The binder covers a patch of the lysine N-acyltransferase MbtK from Kitasatospora made up of a helical stretch, the loop leading into it, and a second loop near the end of the sequence. It is an antibody Fv with a heavy chain (HC) and a light chain (LC). All structures and binding effects described here are predicted by computer, and none has been measured.

Target: MLRTGWVYERAVDGFGTVRLRPVDPVADVDLIHAWVTEPRASFWGMGELSRSQVLGIYRHLDALPTHRAHLAYRDDTPVALFHTYEPADDRISACYPVEPGDVGIHLLLGPTPGAAETGFTSVLFPELLRHALTGHSRIVGEPDARNAKVLARLERTGFSLHHEILLPATTDPEFTQAEKLARLVFFTPDKLPASS

Starting design: VH: QVQLVESGGGSVQPGRSLRLSCEASGFKFNYYQMHWVRQPPGKGLEWVSSIDVEGEDKAYADSVKGRFTISRDNARNSLYLQMNSLRLEDTAFYYCAKAFIDFNSPFSGMAYWGQGTLVTVSS VL: QSVLTQPPSASGTPGQRVTISCSGSSSDFGRSDIYWYQQLPGTAPKLLIYRNTNRPSGVPDRFSGSRSGTSASLAISGLRSEDEADYYCAAADRGNRGGVVFGTGTKVTVL

Predicted structure:
Amino acid sequence: MLRTGWVYERAVDGFGTVRLRPVDPVADVDLIHAWVTEPRASFWGMGELSRSQVLGIYRHLDALPTHRAHLAYRDDTPVALFHTYEPADDRISACYPVEPGDVGIHLLLGPTPGAAETGFTSVLFPELLRHALTGHSRIVGEPDARNAKVLARLERTGFSLHHEILLPATTDPEFTQAEKLARLVFFTPDKLPASS
Amino acid sequence: QVQLVESGGGSVQPGRSLRLSCEASGFKFNYYQMHWVRQPPGKGLEWVSSIDVEGEDKAYADSVKGRFTISRDNARNSLYLQMNSLRLEDTAFYYCAKAFIDFNSPFSGMAYWGQGTLVTVSS
Amino acid sequence: QSVLTQPPSASGTPGQRVTISCSGSSSDFGRSDIYWYQQLPGTAPKLLIYRNTNRPSGVPDRFSGSRSGTSASLAISGLRSEDEADYYCAAADRGNRGGVVFGTGTKVTVL
Repeated sequence: MLRTGWVYERAVDGFGTVRLRPVDPVADVDLIHAWVTEPRASFWGMGELSRSQVLGIYRHLDALPTHRAHLAYRDDTPVALFHTYEPADDRISACYPVEPGDVGIHLLLGPTPGAAETGFTSVLFPELLRHALTGHSRIVGEPDARNAKVLARLERTGFSLHHEILLPATTDPEFTQAEKLARLVFFTPDKLPASS
Repeated sequence: QVQLVESGGGSVQPGRSLRLSCEASGFKFNYYQMHWVRQPPGKGLEWVSSIDVEGEDKAYADSVKGRFTISRDNARNSLYLQMNSLRLEDTAFYYCAKAFIDFNSPFSGMAYWGQGTLVTVSS
Repeated sequence: QSVLTQPPSASGTPGQRVTISCSGSSSDFGRSDIYWYQQLPGTAPKLLIYRNTNRPSGVPDRFSGSRSGTSASLAISGLRSEDEADYYCAAADRGNRGGVVFGTGTKVTVL
């Protein structure tokens, strides 16, 4: 089923309209492949994959009822790849006591067109978190424990940084991931900036 | 459950052709890279060919390049190996194998194997 | 052509530890992850170890993989009669994109 239309849309004064739509694996694979294979995306873990391997991954994710992949837009420009998932159905459930209302996230920013824009992520990220919290009460994150820049950004955004966890390698016959040493982080709605 | 069933093996003379088929079930076939692997009786495993999820990128062992063609029909959940100009050394069990989807590596392993079909090339 | 070399045989008595080596002949070997396959007599191969050291669900922890430089090893501790099989390492062929190289194979005998 092709996914069209926005699942999130909010005008942000001084920034533009933030929109999210579901990834369409076939239509979006060239964009996603270009983003995930750039050196700046090294912690995303797909840097050596071919276009068709990325297609297989996003087709698999699209088939899961417990995962959602979205492209985030600023106005009409794609700017980020944003995943949400149910922690109870993910390998992270072996690593912390999952609570009802938990939602997991992953974020990959797209490349900066032209000159860097001060505060871009400081505006975009809270909008994505607001979307993820729709119908949920707490965000859980699992950034790579070695990714100091992302950990610092999460803390500045209002995440609570907890202990390290070891995400086990998976051997699901349909999907496999390498073991990952991660930092357990949480975000709650009271940390969102006020609307407007 | 994952099932891979090879067919089309048989006895042929050198220079002739055979077409092997692998029928897949129990998984979403078009999501996975597929392989052919062969094993001469009493000998070791030899990789033969692979094909990507869209059927666009194909790879072959040097020993079969120009003679064998891998293909897939995602609507029928079928993998094929067209074997032309067969030689005595092509005698082997031929296995169909399903790769993992590997989130982290382009060099995924083979998770499930069929039972194999025997190809015998003899005069 | 890339070649992964294994000893042709290895043996032990029940309870012993058996180690099978896998050595590459190419400088690219060190960048490719190693997979191990078990082939019981009369059956198709099955995955035993992926990405050098990881066991798939259902593989006993007495099987372990390790990696050092251009060499990899499979260890079977607490050897049992059901471990009598052929064992193959495998790696991507970095000189032939999409290609795979299998090791020469090791027959493990339980005495």

Numbering runs sequentially along each chain, not by an antibody scheme. Residues without an HC or LC tag belong to the target. Each mutant is built from, and compared with, the current lead, which at first is the starting design.

What does HC N104S, in CDR-H3, do to predicted binding?

Result: Computed binding goes down sharply, and the mutant cannot be placed reliably on the target. HC N104 rests against target A178 and hydrogen-bonds to its backbone. Serine is polar too, but may be too short to make that bond.

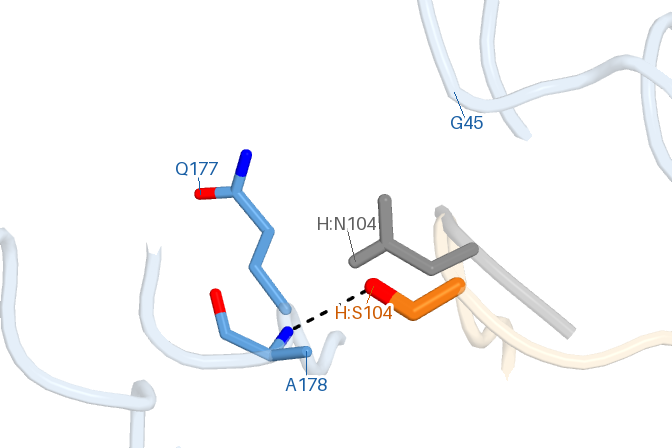
HC N104S near target G45, Q177 and A178, with the old side chain gray, the new one orange and target residues blue. Here and below, any dashes link polar atoms that lie close in one sampled model; some don't hold up in repeat predictions, and the text doesn't count them.

How does HC D102L, in the same loop, fare?

Result: It comes out far behind in the prediction, with no dependable bound structure. The aspartate lies against target T176. Leucine is similar in size but cannot hydrogen-bond through its side chain, which suggests that this spot needs polarity.

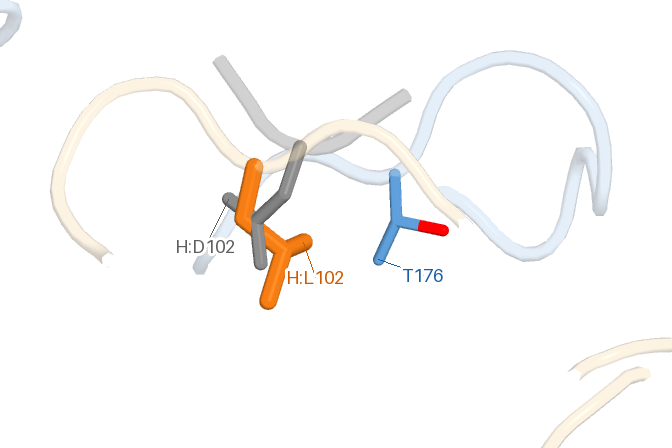
HC D102L beside target T176.

What happens with HC I101L, one residue earlier?

Result: Computed binding goes up greatly, and this mutant becomes the current lead. Both side chains pack against target G56, I57, H60 and F175, and both residues pair their backbone with that of T176. Unchanged contacts cannot explain the gain. Leucine branches farther from the backbone, so it may fit more comfortably between the target's helix and loop.

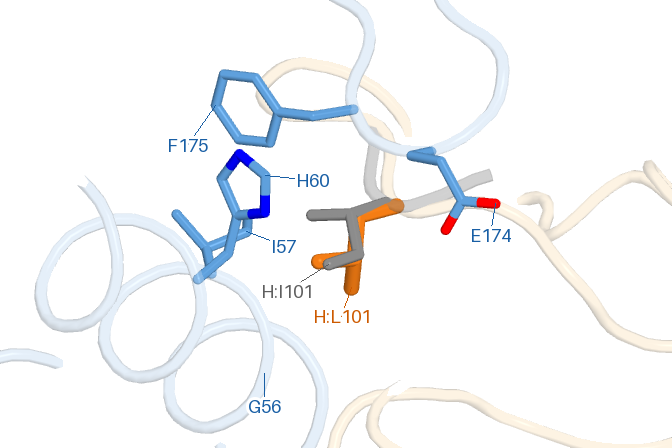
HC I101L among target G56, I57, H60, E174 and F175.

What follows from combining HC F27N in CDR-H1 with HC D102Y?

Result: The pair falls far behind in the prediction, and its placement is uncertain. HC F27 only grazes target E174, while HC D102 hydrogen-bonds to T176 in the current lead. A bulky ring could disrupt that bond, but losing the phenylalanine could also unsettle CDR-H1.

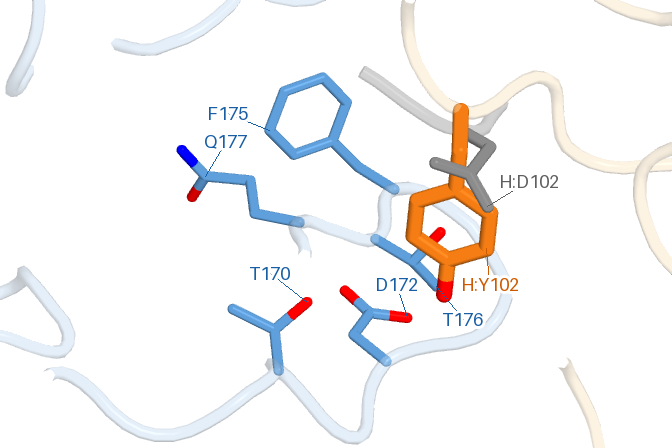
HC D102Y, overlaid on the earlier design's pose, near target D172, F175 and T176.

And if the charge is reversed, with HC D102R alone?

Result: Computed binding drops steeply, again without a trustworthy bound model. Arginine replaces the aspartate that bonds to target T176 with a long, positive side chain. Polarity alone is apparently not enough, and the aspartate's short length or negative charge probably matters.

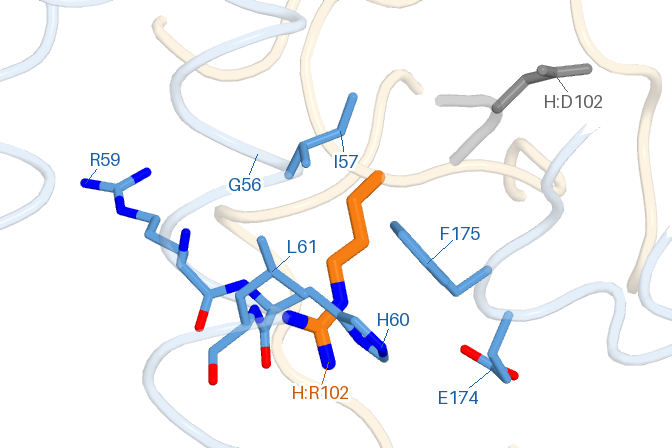
HC D102R, overlaid on the earlier design's pose, near target R59, H60, E174 and F175.

How do HC Y112R in CDR-H3 and LC R51Y in CDR-L2 perform together?

Result: They come out far behind in the prediction. HC R112 trades the tyrosine's packing on target P173 for a salt bridge to E174, while LC Y51 touches A178 as the arginine does. HC L101 gains a backbone bond to E174, but HC Y32 loses its hydrogen bonds to that residue. The new salt bridge may not repay this rearrangement, though neither edit is tested alone.

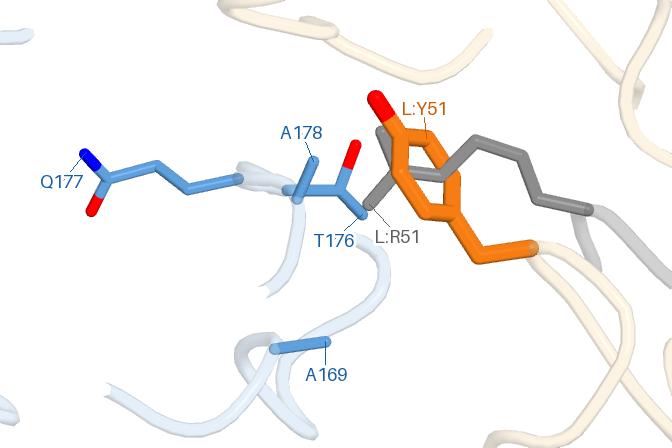
LC R51Y near target T176, Q177 and A178.

What is the effect of HC Y31F in CDR-H1 with HC P106G in CDR-H3?

Result: Computed binding goes up, and both edits enter the current lead. HC F31 gives up the tyrosine's hydrogen bond to the target R59 backbone, but still packs on R59 and H60 and now reaches A63. HC G106 loses the proline's packing on E48 and L49 yet keeps the backbone bond to Q53. A salt bridge from HC K98 to E174 also disappears. Better ring packing or a more flexible loop could account for the gain.

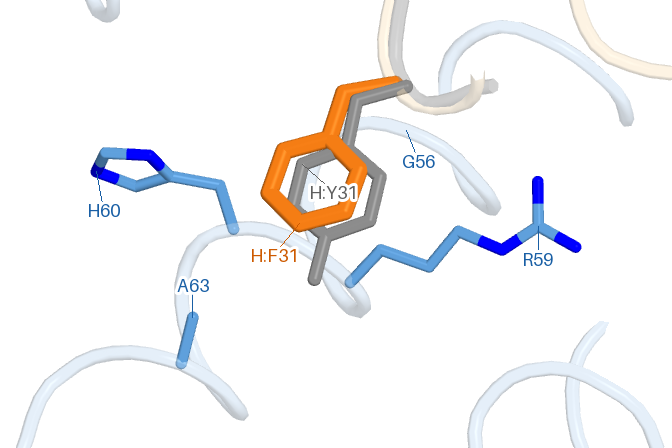
HC Y31F against target G56, R59, H60 and A63.

Where does HC Y32H in CDR-H1, paired with HC F100W in CDR-H3, land?

Result: Far behind in the prediction. Tryptophan extends the phenylalanine's packing on target P173 to E174 and T176 and bonds to the P173 backbone. HC L101 also gains a backbone bond to E174. Histidine, however, scarcely reaches E174, losing the tyrosine's packing and its bond to that backbone. That loss, or crowding by the larger ring, may outweigh the additions.

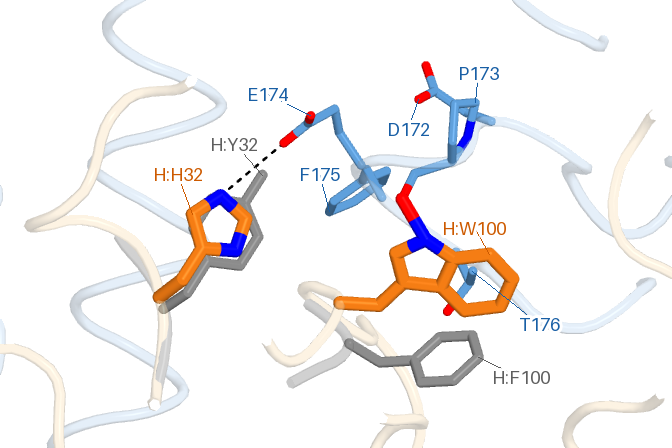
HC F100W and HC Y32H along target D172, P173, E174, F175 and T176.

What about HC Y112F together with LC R97L in CDR-L3?

Result: Computed binding is about level, and neither edit is kept. HC F112 packs on target P173 just as the tyrosine does, so the hydroxyl seems dispensable. LC R97 only brushes S50, and the leucine has no lasting contact.

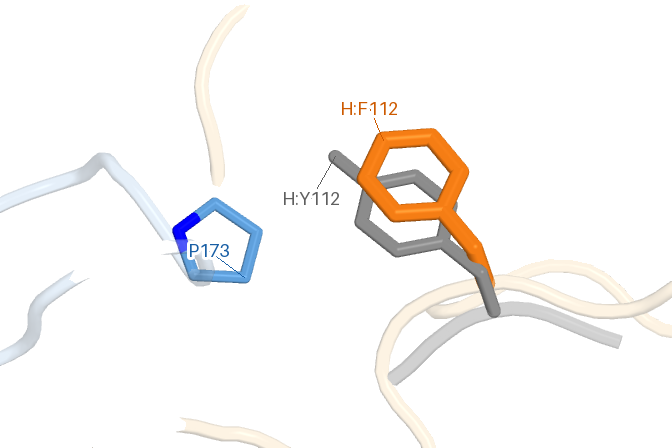
HC Y112F next to target P173.

How does the prediction respond to HC F31L plus LC S57P in CDR-L2?

Result: Computed binding goes down. HC L31 keeps target R59 and H60 but no longer reaches A63. LC P57 skims P173 as well as the T171 that serine brushes, and LC Y50 gains a bond to the T171 backbone. Reduced coverage of the helix is a plausible cause, although the proline may contribute.

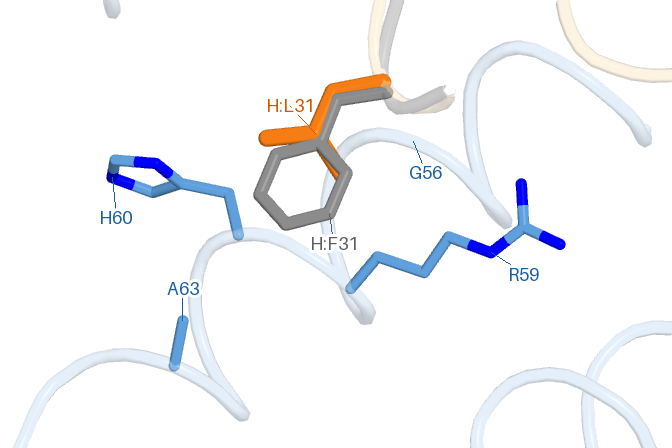
HC F31L beside target R59, H60 and A63.

What do HC L101Q and LC S57D do as a pair?

Result: The mutant comes out behind in the prediction. Glutamine keeps the backbone pairing with target P173 and T176, still touches G56 and I57, and bonds to the G56 backbone, but it loses the packing on H60 and F175. LC D57 turns a faint contact with T171 into a hydrogen bond. The new polar bonds seem a poor exchange for leucine's hydrophobic packing.

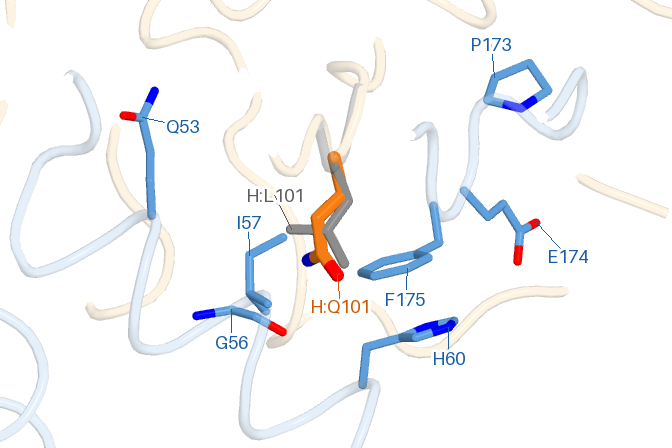
HC L101Q among target G56, I57, H60 and F175.

What comes of HC Q33E in CDR-H1 with HC F100Q?

Result: This mutant comes out ahead in the prediction and becomes the current lead. HC Q100 stays against target P173 and adds a hydrogen bond to T176, which phenylalanine cannot offer. HC E33 loses the glutamine's bond to Q53 and only grazes S50, S52 and Q53. Elsewhere, HC N30 settles against R59, LC P56 against P173, and LC S57 pairs its backbone with T171. A closer fit to the target loop may explain the gain, but the credit cannot be split between the edits.

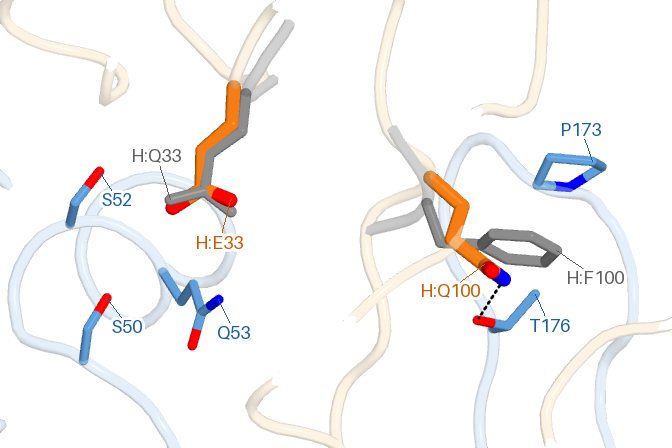
HC F100Q and HC Q33E with target S50, S52, Q53, P173 and T176.

What if the reversion HC E33Q is combined with HC L101R?

Result: Computed binding goes down heavily, and no reliable bound arrangement emerges. HC E33 has only glancing contacts, and earlier leads bind in the model with glutamine there. Arginine is therefore the likelier cause, since it puts a charge where leucine packs against target I57, H60 and F175.

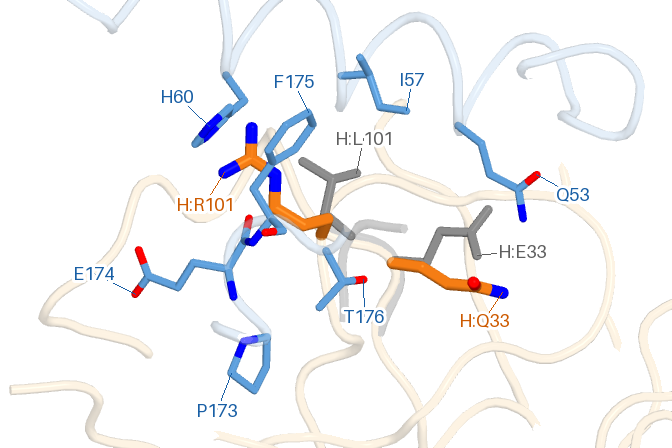
HC L101R and HC E33Q, overlaid on the earlier design's pose, near target Q53, I57, H60 and F175.

Does the framework edit LC Y50F make a difference?

Result: The prediction is essentially a tie, and the tyrosine stays. Phenylalanine loses the hydrogen bond to the target T170 backbone, keeps the packing on T176 and adds T171. LC S57 also loses a bond to the T171 backbone. These bonds either contribute little or are offset by the extra packing.

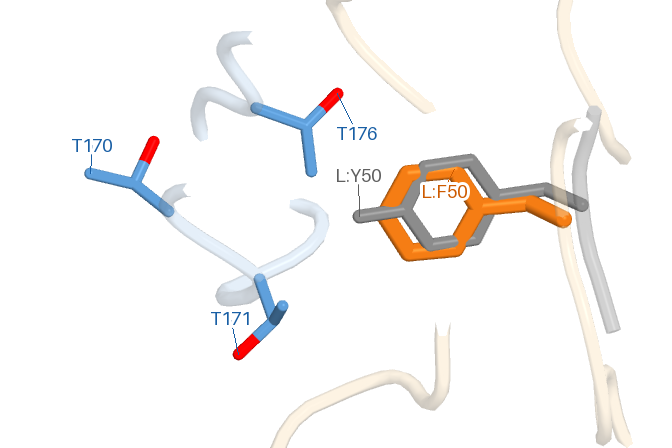
LC Y50F beside target T170, T171 and T176.

How do the conservative edits HC Q100N and HC L101I turn out?

Result: They leave the mutant far behind in the prediction. The shorter asparagine bonds to the target P173 backbone instead of T176. Isoleucine loses H60, and its backbone pairs with E174 in place of P173. HC S108 picks up T176, but HC N30, HC V53 and HC G106 lose contacts with R59, S52 and Q53, respectively. This agrees with the earlier preference for leucine, though asparagine may share the cost.

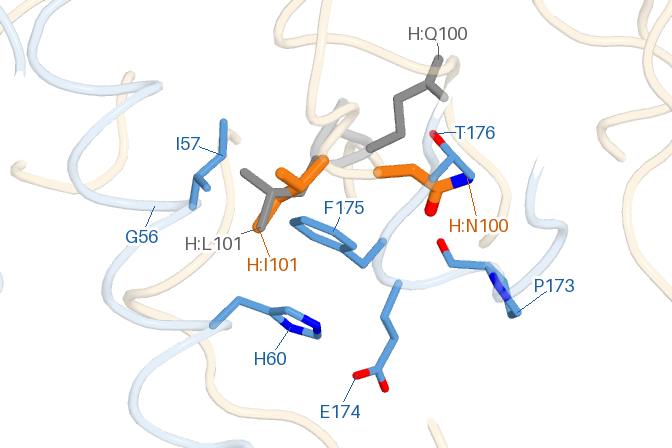
HC L101I and HC Q100N near target I57, H60, P173, F175 and T176.

What happens when HC E54Y in CDR-H2 accompanies HC F103Y in CDR-H3?

Result: Computed binding goes down by a wide margin. HC Y54 packs on target R51 and S52 as well as L55, but forfeits the glutamate's salt bridge to R59. HC Y103 keeps the phenylalanine's contacts and adds a bond to the W44 backbone. Meanwhile HC N30 slips off R59, and HC F31 off H60 and A63. Either edit could be responsible for this looser hold on the helix.

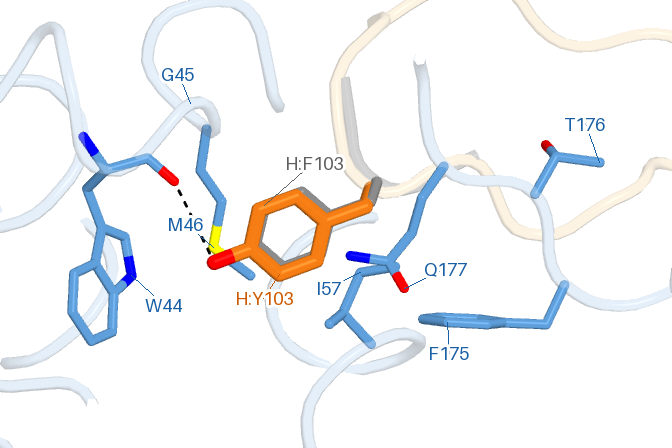
HC F103Y among target W44, G45, M46, I57, F175 and Q177.

The best design overall carries HC Y31F, Q33E, F100Q, I101L and P106G, with the LC unchanged. It comes out far ahead of the start in the prediction, and its interface is modelled with confidence.

Final design: VH: QVQLVESGGGSVQPGRSLRLSCEASGFKFNFYEMHWVRQPPGKGLEWVSSIDVEGEDKAYADSVKGRFTISRDNARNSLYLQMNSLRLEDTAFYYCAKAQLDFNSGFSGMAYWGQGTLVTVSS VL: QSVLTQPPSASGTPGQRVTISCSGSSSDFGRSDIYWYQQLPGTAPKLLIYRNTNRPSGVPDRFSGSRSGTSASLAISGLRSEDEADYYCAAADRGNRGGVVFGTGTKVTVL

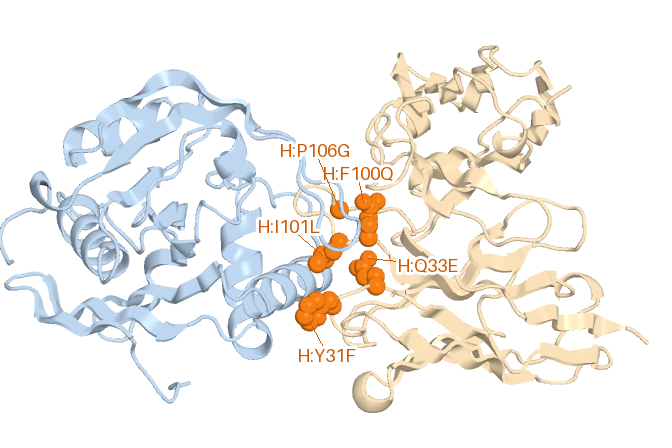
The whole final complex, with the target pale blue, the binder pale orange and side chains that differ from the start as orange spheres.

The predictions favor a CDR-H3 that pairs its backbone with target T176 and sets hydrophobic side chains between the helix and the loops. Leucine at HC 101, against I57, H60 and F175, is the clearest preference, and phenylalanine at HC 103 covers M46, I57 and F175. Around them, polar groups of the right reach are favored: HC D102 and HC Q100 for T176, and HC N104 for the G45 and A178 backbone. With less certainty, since the evidence comes from paired edits, the predictions favor HC F31 along the helix, HC E54 opposite R59 and HC Y32 against E174.

They argue against replacing HC D102, shortening HC N104, or putting isoleucine or a polar residue at HC 101. The hydroxyls of HC Y112 and LC Y50 appear optional, and an added hydrogen bond or salt bridge is no assurance of better predicted binding when established contacts are lost along the way.